The nanobody covered a largely helical surface, with its adjoining loops, on the PpiC domain of the chaperone SurA from Pectobacterium atrosepticum.

Target sequence: NDELNLSHILLPLPENPTQQQVDEAENLATSLVKQISEGADFGKLAITYSSDSQALKGGQMGWGKLQEIPTLFAERLTQVQKGQVVGPIRSGVGFHILKVND

Starting nanobody: QVQLVETGGGLVQPGGSLRLSCTASGFTSNTYRENWVRQAPGKGLEWLSGIIPVLDVSYYADSVKGRFTISRDNAKNTLYLQMNSLQPDDTAVYFCAKVEAEDPGSPGFDIEIIWGQGTQVTVSS

Computed backbone of the complex, before any changes:
Amino acid sequence: NDELNLSHILLPLPENPTQQQVDEAENLATSLVKQISEGADFGKLAITYSSDSQALKGGQMGWGKLQEIPTLFAERLTQVQKGQVVGPIRSGVGFHILKVND
Amino acid sequence: QVQLVETGGGLVQPGGSLRLSCTASGFTSNTYRENWVRQAPGKGLEWLSGIIPVLDVSYYADSVKGRFTISRDNAKNTLYLQMNSLQPDDTAVYFCAKVEAEDPGSPGFDIEIIWGQGTQVTVSS
């Protein structure tokens, strides 16, 4: 089990979101993934948009073992290489974007 | 230049309530997130709640969900934190923070986190 160094953006949804709220959050999440693929700084986008508790530190989650990462993320992360971005991934709290750091 | 001033802190008994205010002076047209954060004695910063205006969503840390409510009055350029059912563990300095950005998404865009000076909340018998 290798350790991964991850960064994270969470775009939040309220409890029992409307379809419009889901669509708006998904559209923003998709736009952020595209912006990152085009060179935008992940950490700055996390500070700007993320509701995660580490957002003000650029979304850095630090090093963690793959088995300690939520199943929702881990399956997607095994399919990408370092520096690649995964997402958007929907959960009960919103849309997630993850980056495997070098 | 934007400055943030928190008010509404003070001494309150367990079970009590307080409403914190954070008033911004100056222009705030580039704000993308607004936050409440606290620092208890001898501890690091704990993020509590935020608003993302573009999504019109308020969100909360599990530790305060159900007891604290964030809100905004756009006409007064003021962010609020209504704190109910306060307990001694809520004793801390409470800060508001705004995230300002210019042209987010461009490769070299600039961001700034603007912090207020903090207001003390003490929950004690």
């Amino acid at each position: 089990n290798d350790e991964l160094n991850l960064s994270h953006i969470l775009l939040p949804l309220p409890e029992n979101p409307t379809q419009q709220q889901v669509d708006e959050a998904e559209n923003l999440a998709t736009s952020l993934v595209k912006q990152i693929s085009e060179g935008a700084d992940f950490g700055k986008l996390a500070i700007t948009y993320s509701s995660d508790s580490q957002a003000l530190k650029g979304g850095q989650m630090g090093w963690g073992k793959l088995q300690e990462i939520p199943t929702l993320f881990a399956e997607r992360l095994t399919q990408v290489q370092k520096g690649q971005v995964v997402g958007p991934i929907r959960s009960g709290v919103g849309f997630h974007i993850l980056k495997v750091n070098d | 230049q934007v400055q943030l001033v928190e008010t509404g802190g003070g001494l309150v008994q367990p079970g009590g309530s307080l409403r914190l205010s954070c008033t911004a002076s100056g222009f705030t047209s580039n704000t993308y997130r607004e936050n409440w954060v606290r620092q208890a004695p001898g501890k690091g910063l704990e993020w509590l709640s935020g608003i993302i205006p573009v999504l019109d969503v308020s969100y909360y840390a599990d530790s305060v969900k159900g007891r604290f409510t964030i809100s905004r009055d756009n006409a007064k350029n003021t962010l609020y934190l209504q704190m109910n059912s306060l307990q001694p563990d809520d004793t801390a300095v409470y800060f508001c923070a705004k995230v300002e950005a210019e042209d987010p998404g461009s490769p070299g865009f600039d961001i700034e986190i603007i912090w207020g000076q903090g207001t003390q909340v003490t929950v004690s018998s």

Numbering is sequential along each chain and follows no antibody scheme. Each variant carried mutations in the nanobody and was compared with the baseline, the best design up to that point. All structures, and all gains, losses and ties, were computed rather than measured.

## Variant 1

In p.Leu55Trp + p.Ile113Val, CDR2's Leu55 had rested against target helix residues Ala25 and Leu28, and CDR3's Ile113 against target Ile47. Scoring placed the pair's predicted binding below the baseline.

Trp55 hydrogen-bonded to target Glu24 but lost Leu28, Val113 hardly reached Ile47, and binder Arg33 rearranged its hydrogen bonds. Lost hydrophobic packing may have outweighed the new bond.

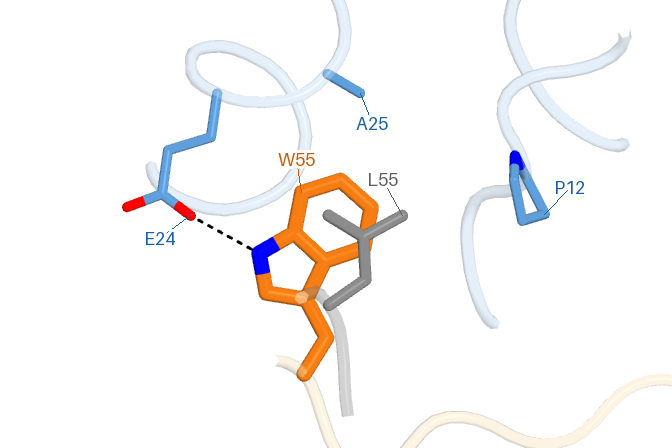
The p.Leu55Trp site near target Pro12, Glu24 and Ala25, with the old binder laid onto the new pose (old side chain gray, new orange, target blue). Here and below, any dashes link polar atoms that lie close in one sampled model; only those that persist from model to model count as bonds in the text.

## Variant 2

Before p.Tyr59Ser + p.Gly105His, Tyr59 in CDR2 lay against target Pro12 and Ser51, while Gly105 in CDR3 grazed target Gln35, Ala40 and Leu45. For predicted binding, the pair was inconsequential, and the baseline stayed.

Ser59 traded its packing for a hydrogen bond to target Ser51, and His105 bonded to target Gln35. These polar gains may have offset the missing ring.

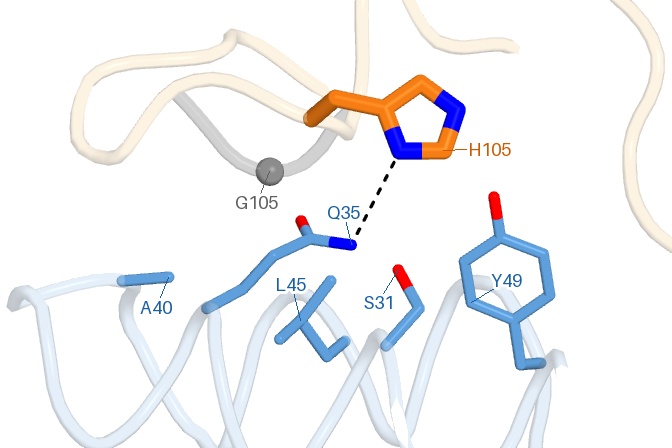
The p.Gly105His site with target Gln35, Ala40 and Leu45.

## Variant 3

The pair p.Arg33Ser + p.Gly105Tyr changed the same glycine and CDR1's Arg33, which had hydrogen-bonded to the target backbone at Ile47 and Ser50 and leaned on Thr48, Tyr49 and Ser50. The prediction: a far worse binder.

No reliable pose emerged. Serine was probably too short to reach that backbone, although the bulky tyrosine could also have interfered.

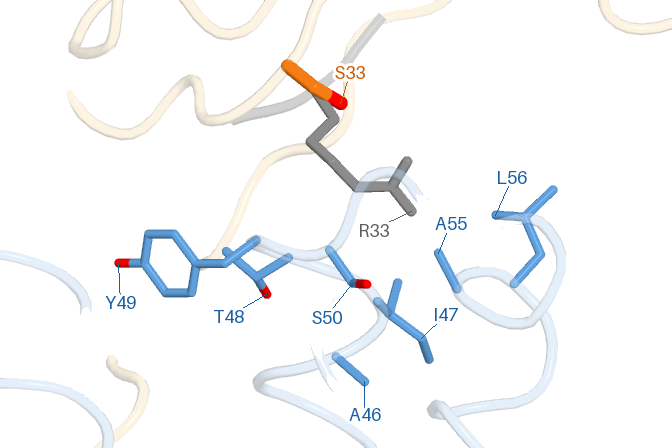
The p.Arg33Ser site with target Ala46 through Ser50.

## Variant 4

Consider p.Arg33Lys + p.Gly105Ser, which again replaced the backbone-bonding arginine and the glycine near target Gln35. It helped predicted binding and became the baseline.

Lys33 hydrogen-bonded to the target backbone at Ala46 as well as Ile47 and Ser50, while Ser105 only brushed Gln35. Binder Val54 and Ile111 gained contacts with target Tyr49 and Thr48, respectively. Carbonyls left exposed at the end of a helix suit lysine's compact positive tip, which may explain the gain, but neither mutation was tested alone.

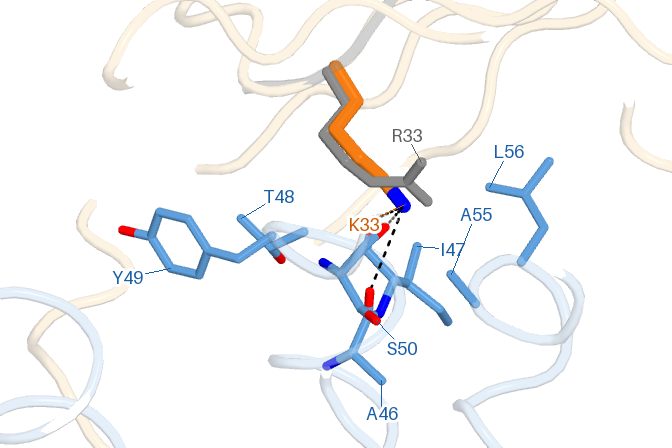
The p.Arg33Lys site with target Ala46 through Ser50.

## Variant 5

In CDR3, p.Ile111Val + p.Glu112Arg replaced an isoleucine touching target Lys44, Ile47 and Thr48, and a glutamate with no lasting target contact. The calculation placed this variant above the baseline, and both mutations were carried forward.

Val111 kept Lys44 and Ile47 but gave up Thr48, and Arg112 found no steady partner. The contacts did not explain the improvement.

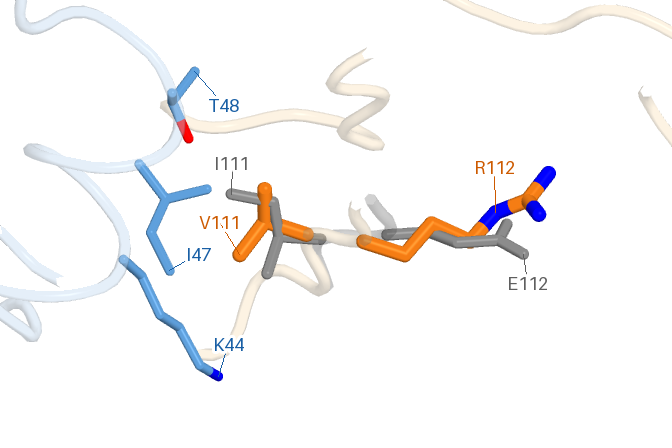
The p.Ile111Val + p.Glu112Arg sites with target Lys44, Ile47 and Thr48.

## Variant 6

With p.Lys33Leu + p.Val54Phe, the lysine bonded to the target's helix end changed alongside CDR2's Val54, which had skimmed target Leu28 and Tyr49. For modelled binding, this was very harmful.

The nanobody could not be placed with confidence. Leucine's side chain cannot donate hydrogen bonds, a likely cause, though crowding by phenylalanine remained possible.

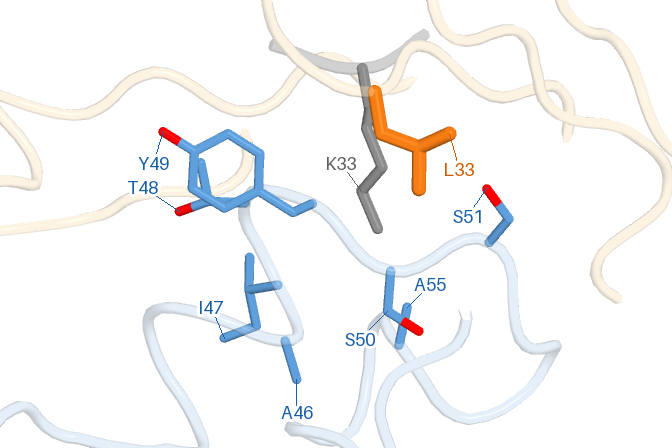
The p.Lys33Leu site with target Ala46 through Ser51.

## Variant 7

On its own, p.Val54Gln replaced that lightly touching valine. The computed result: essentially no change in binding, so valine stayed.

Gln54 made no steady contact. Binder Lys33 lost its packing against target Tyr49, and binder Leu55 against target Leu11 and Ala25. Position 54 seemed to contribute little.

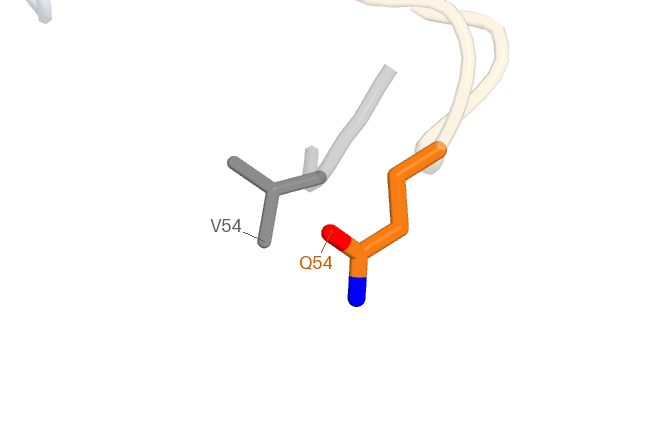
The p.Val54Gln site, with the old binder laid onto the new pose and no target residue close enough to draw.

## Variant 8

Take p.Ile52Leu, at a CDR2 residue that had sat against target Pro12 and Ser51. It improved predicted binding and joined the baseline.

Leu52 kept Pro12 and reached target Tyr49 instead of Ser51. Binder Leu55 gained target Glu24 while losing Leu11, and binder Tyr59 gained target Pro12. Moving the side chain's branch outward probably gave a better hydrophobic fit against the proline and tyrosine rings.

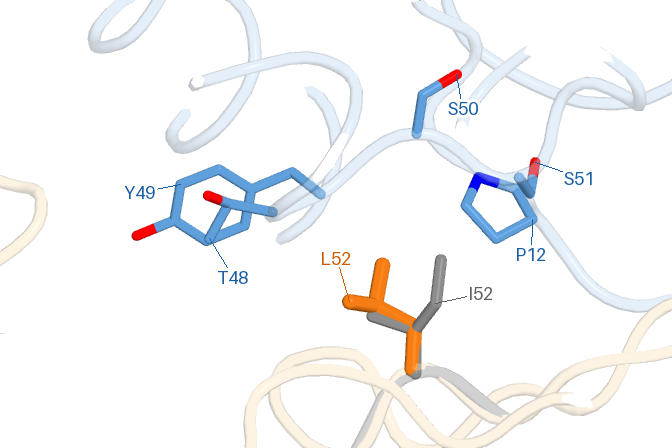
The p.Ile52Leu site with target Pro12, Tyr49 and Ser51.

## Variant 9

Before p.Asn35Ile + p.Tyr59Met, CDR1's Asn35 touched target Leu56, and Tyr59 touched target Pro12 and Ser51. Scoring put predicted binding far below the baseline.

Both replacements kept those partners, but binder Lys33 lost its bond to target Ala46 and its packing against Thr48 and Tyr49. The damage may therefore have been indirect, and could not be assigned to either mutation.

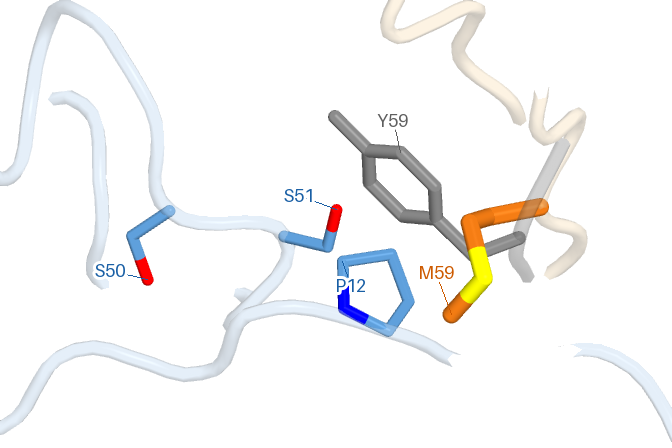
The p.Tyr59Met site with target Pro12, Ser50 and Ser51.

## Variant 10

The pair p.Val57Met + p.Ile113Met altered CDR2's Val57, which had met target Pro12, and Ile113, which had met target Ile47 and Leu56. For expected binding, it was strongly detrimental.

Met57 spread across target Pro12, Leu13 and Pro14, and binder Asp110 formed a salt bridge with target Lys44. However, Met113 scarcely reached its partners, and binder Lys33 lost target Ala46 and Tyr49. Extra contacts apparently could not compensate for a loosened center.

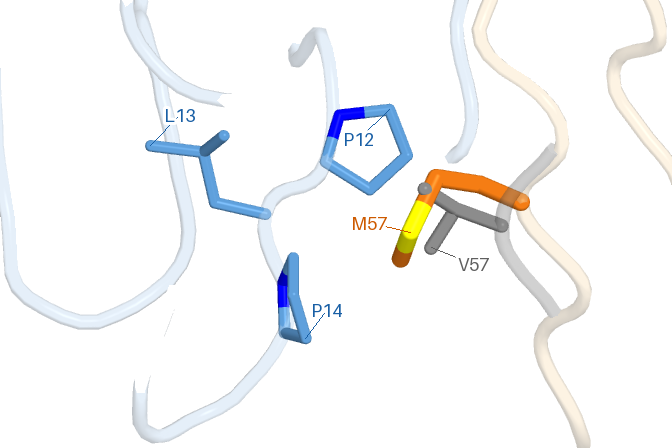
The p.Val57Met site with target Pro12, Leu13 and Pro14.

## Variant 11

In CDR1, p.Ser29Leu replaced a serine without a stable target partner. The prediction: about the same binding, leaving the baseline in place.

Leu29 also found no partner, presumably because it lay outside the interface.

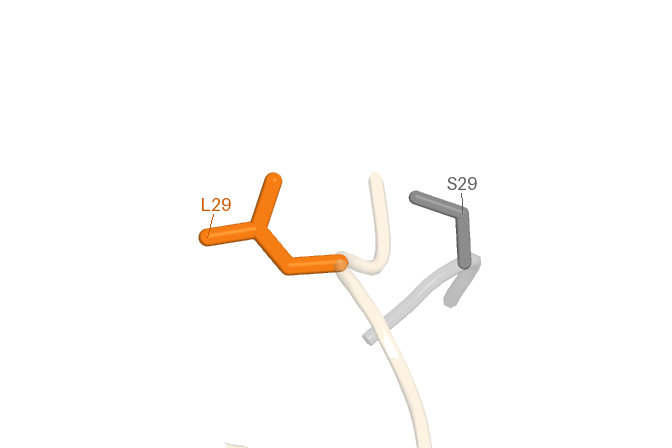
The p.Ser29Leu site, with no target residue near enough to show.

## Variant 12

Now consider p.Leu52Ile + p.Ser105Gly, which restored the starting residues where Leu52 had touched target Pro12 and Tyr49 and Ser105 had grazed target Gln35. It hurt predicted binding severely.

Ile52 returned from Tyr49 to target Ser51, binder Leu55 lost target Glu24, and binder Tyr59 lost target Pro12. Gly105 made only glancing contacts. This fitted the earlier preference for leucine, although glycine's flexibility may have added to the cost.

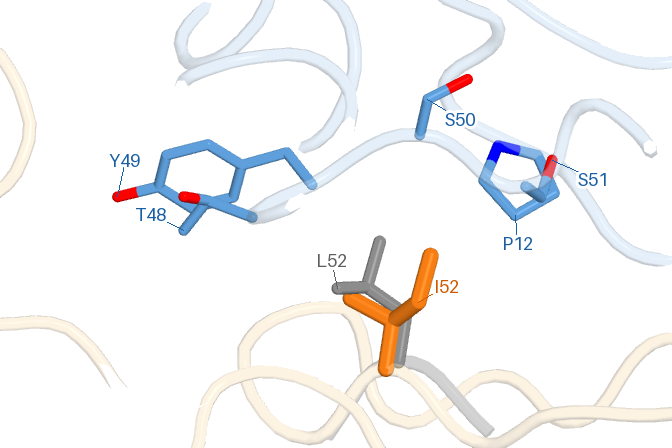
The p.Leu52Ile site with target Pro12, Tyr49 and Ser51.

## Variant 13

The mutation p.Asn30Arg changed a CDR1 residue with no persistent target contact. The calculation placed it roughly level with the baseline, and it was not kept.

Binder Pro104 gained target Thr48, but Arg30 itself remained unengaged, which probably made its charge unimportant.

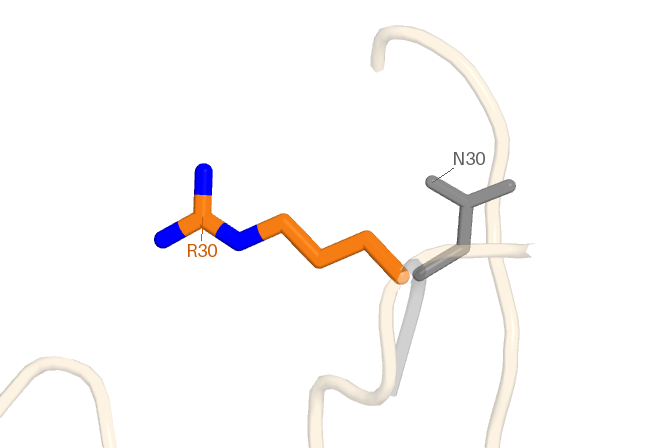
The p.Asn30Arg site, with no target residue close enough to draw.

## Variant 14

Before p.Leu55Thr + p.Pro104Gly, Leu55 lay along target Glu24, Ala25 and Leu28, and CDR3's Pro104 against target Tyr49. For predicted binding, the pair was very damaging.

No dependable pose was found. Threonine offers less hydrophobic surface and glycine loosens a loop, so either could have been responsible.

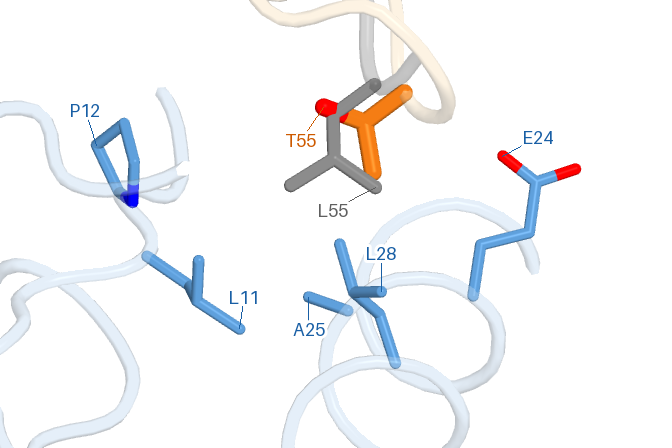
The p.Leu55Thr site with target Glu24, Ala25 and Leu28.

## What the predictions favored

The best design carried p.Arg33Lys + p.Ile52Leu + p.Gly105Ser + p.Ile111Val + p.Glu112Arg. It was predicted to bind far better than the start, with a confidently modelled interface.

Final sequence: QVQLVETGGGLVQPGGSLRLSCTASGFTSNTYKENWVRQAPGKGLEWLSGILPVLDVSYYADSVKGRFTISRDNAKNTLYLQMNSLQPDDTAVYFCAKVEAEDPSSPGFDVRIIWGQGTQVTVSS

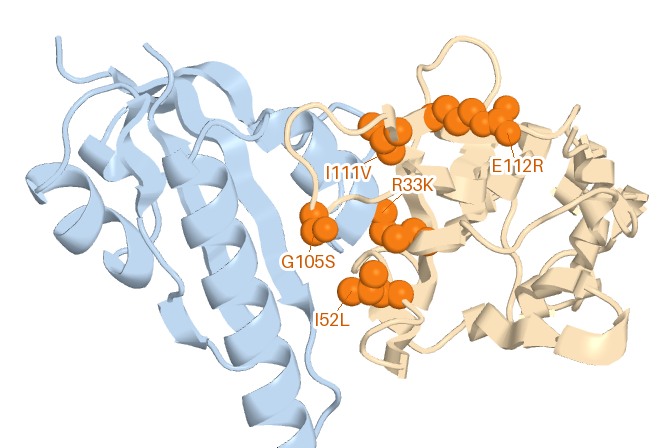
The whole final complex, with the target pale blue, the binder pale orange and side chains that differ from the start as orange spheres.

The predictions favored a long, positively charged hydrogen-bond donor at binder position 33, where lysine reached the target backbone at Ala46, Ile47 and Ser50. Around it they favored well-fitted hydrophobic side chains: leucine at 52 against target Pro12 and Tyr49, leucine at 55 against target Ala25 and Leu28, and isoleucine at 113 against target Ile47 and Leu56. Binder Tyr32, Phe109 and Trp115 also lined the interface but were never varied, while the substitutions tried singly at 29, 30 and 54 made little difference.

The changes to avoid, all inferred from paired mutations, were serine or leucine at 33, nearby substitutions that disturbed Lys33, and replacements that weakened packing at 55 or 113. New contacts elsewhere did not rescue predicted binding when those were lost.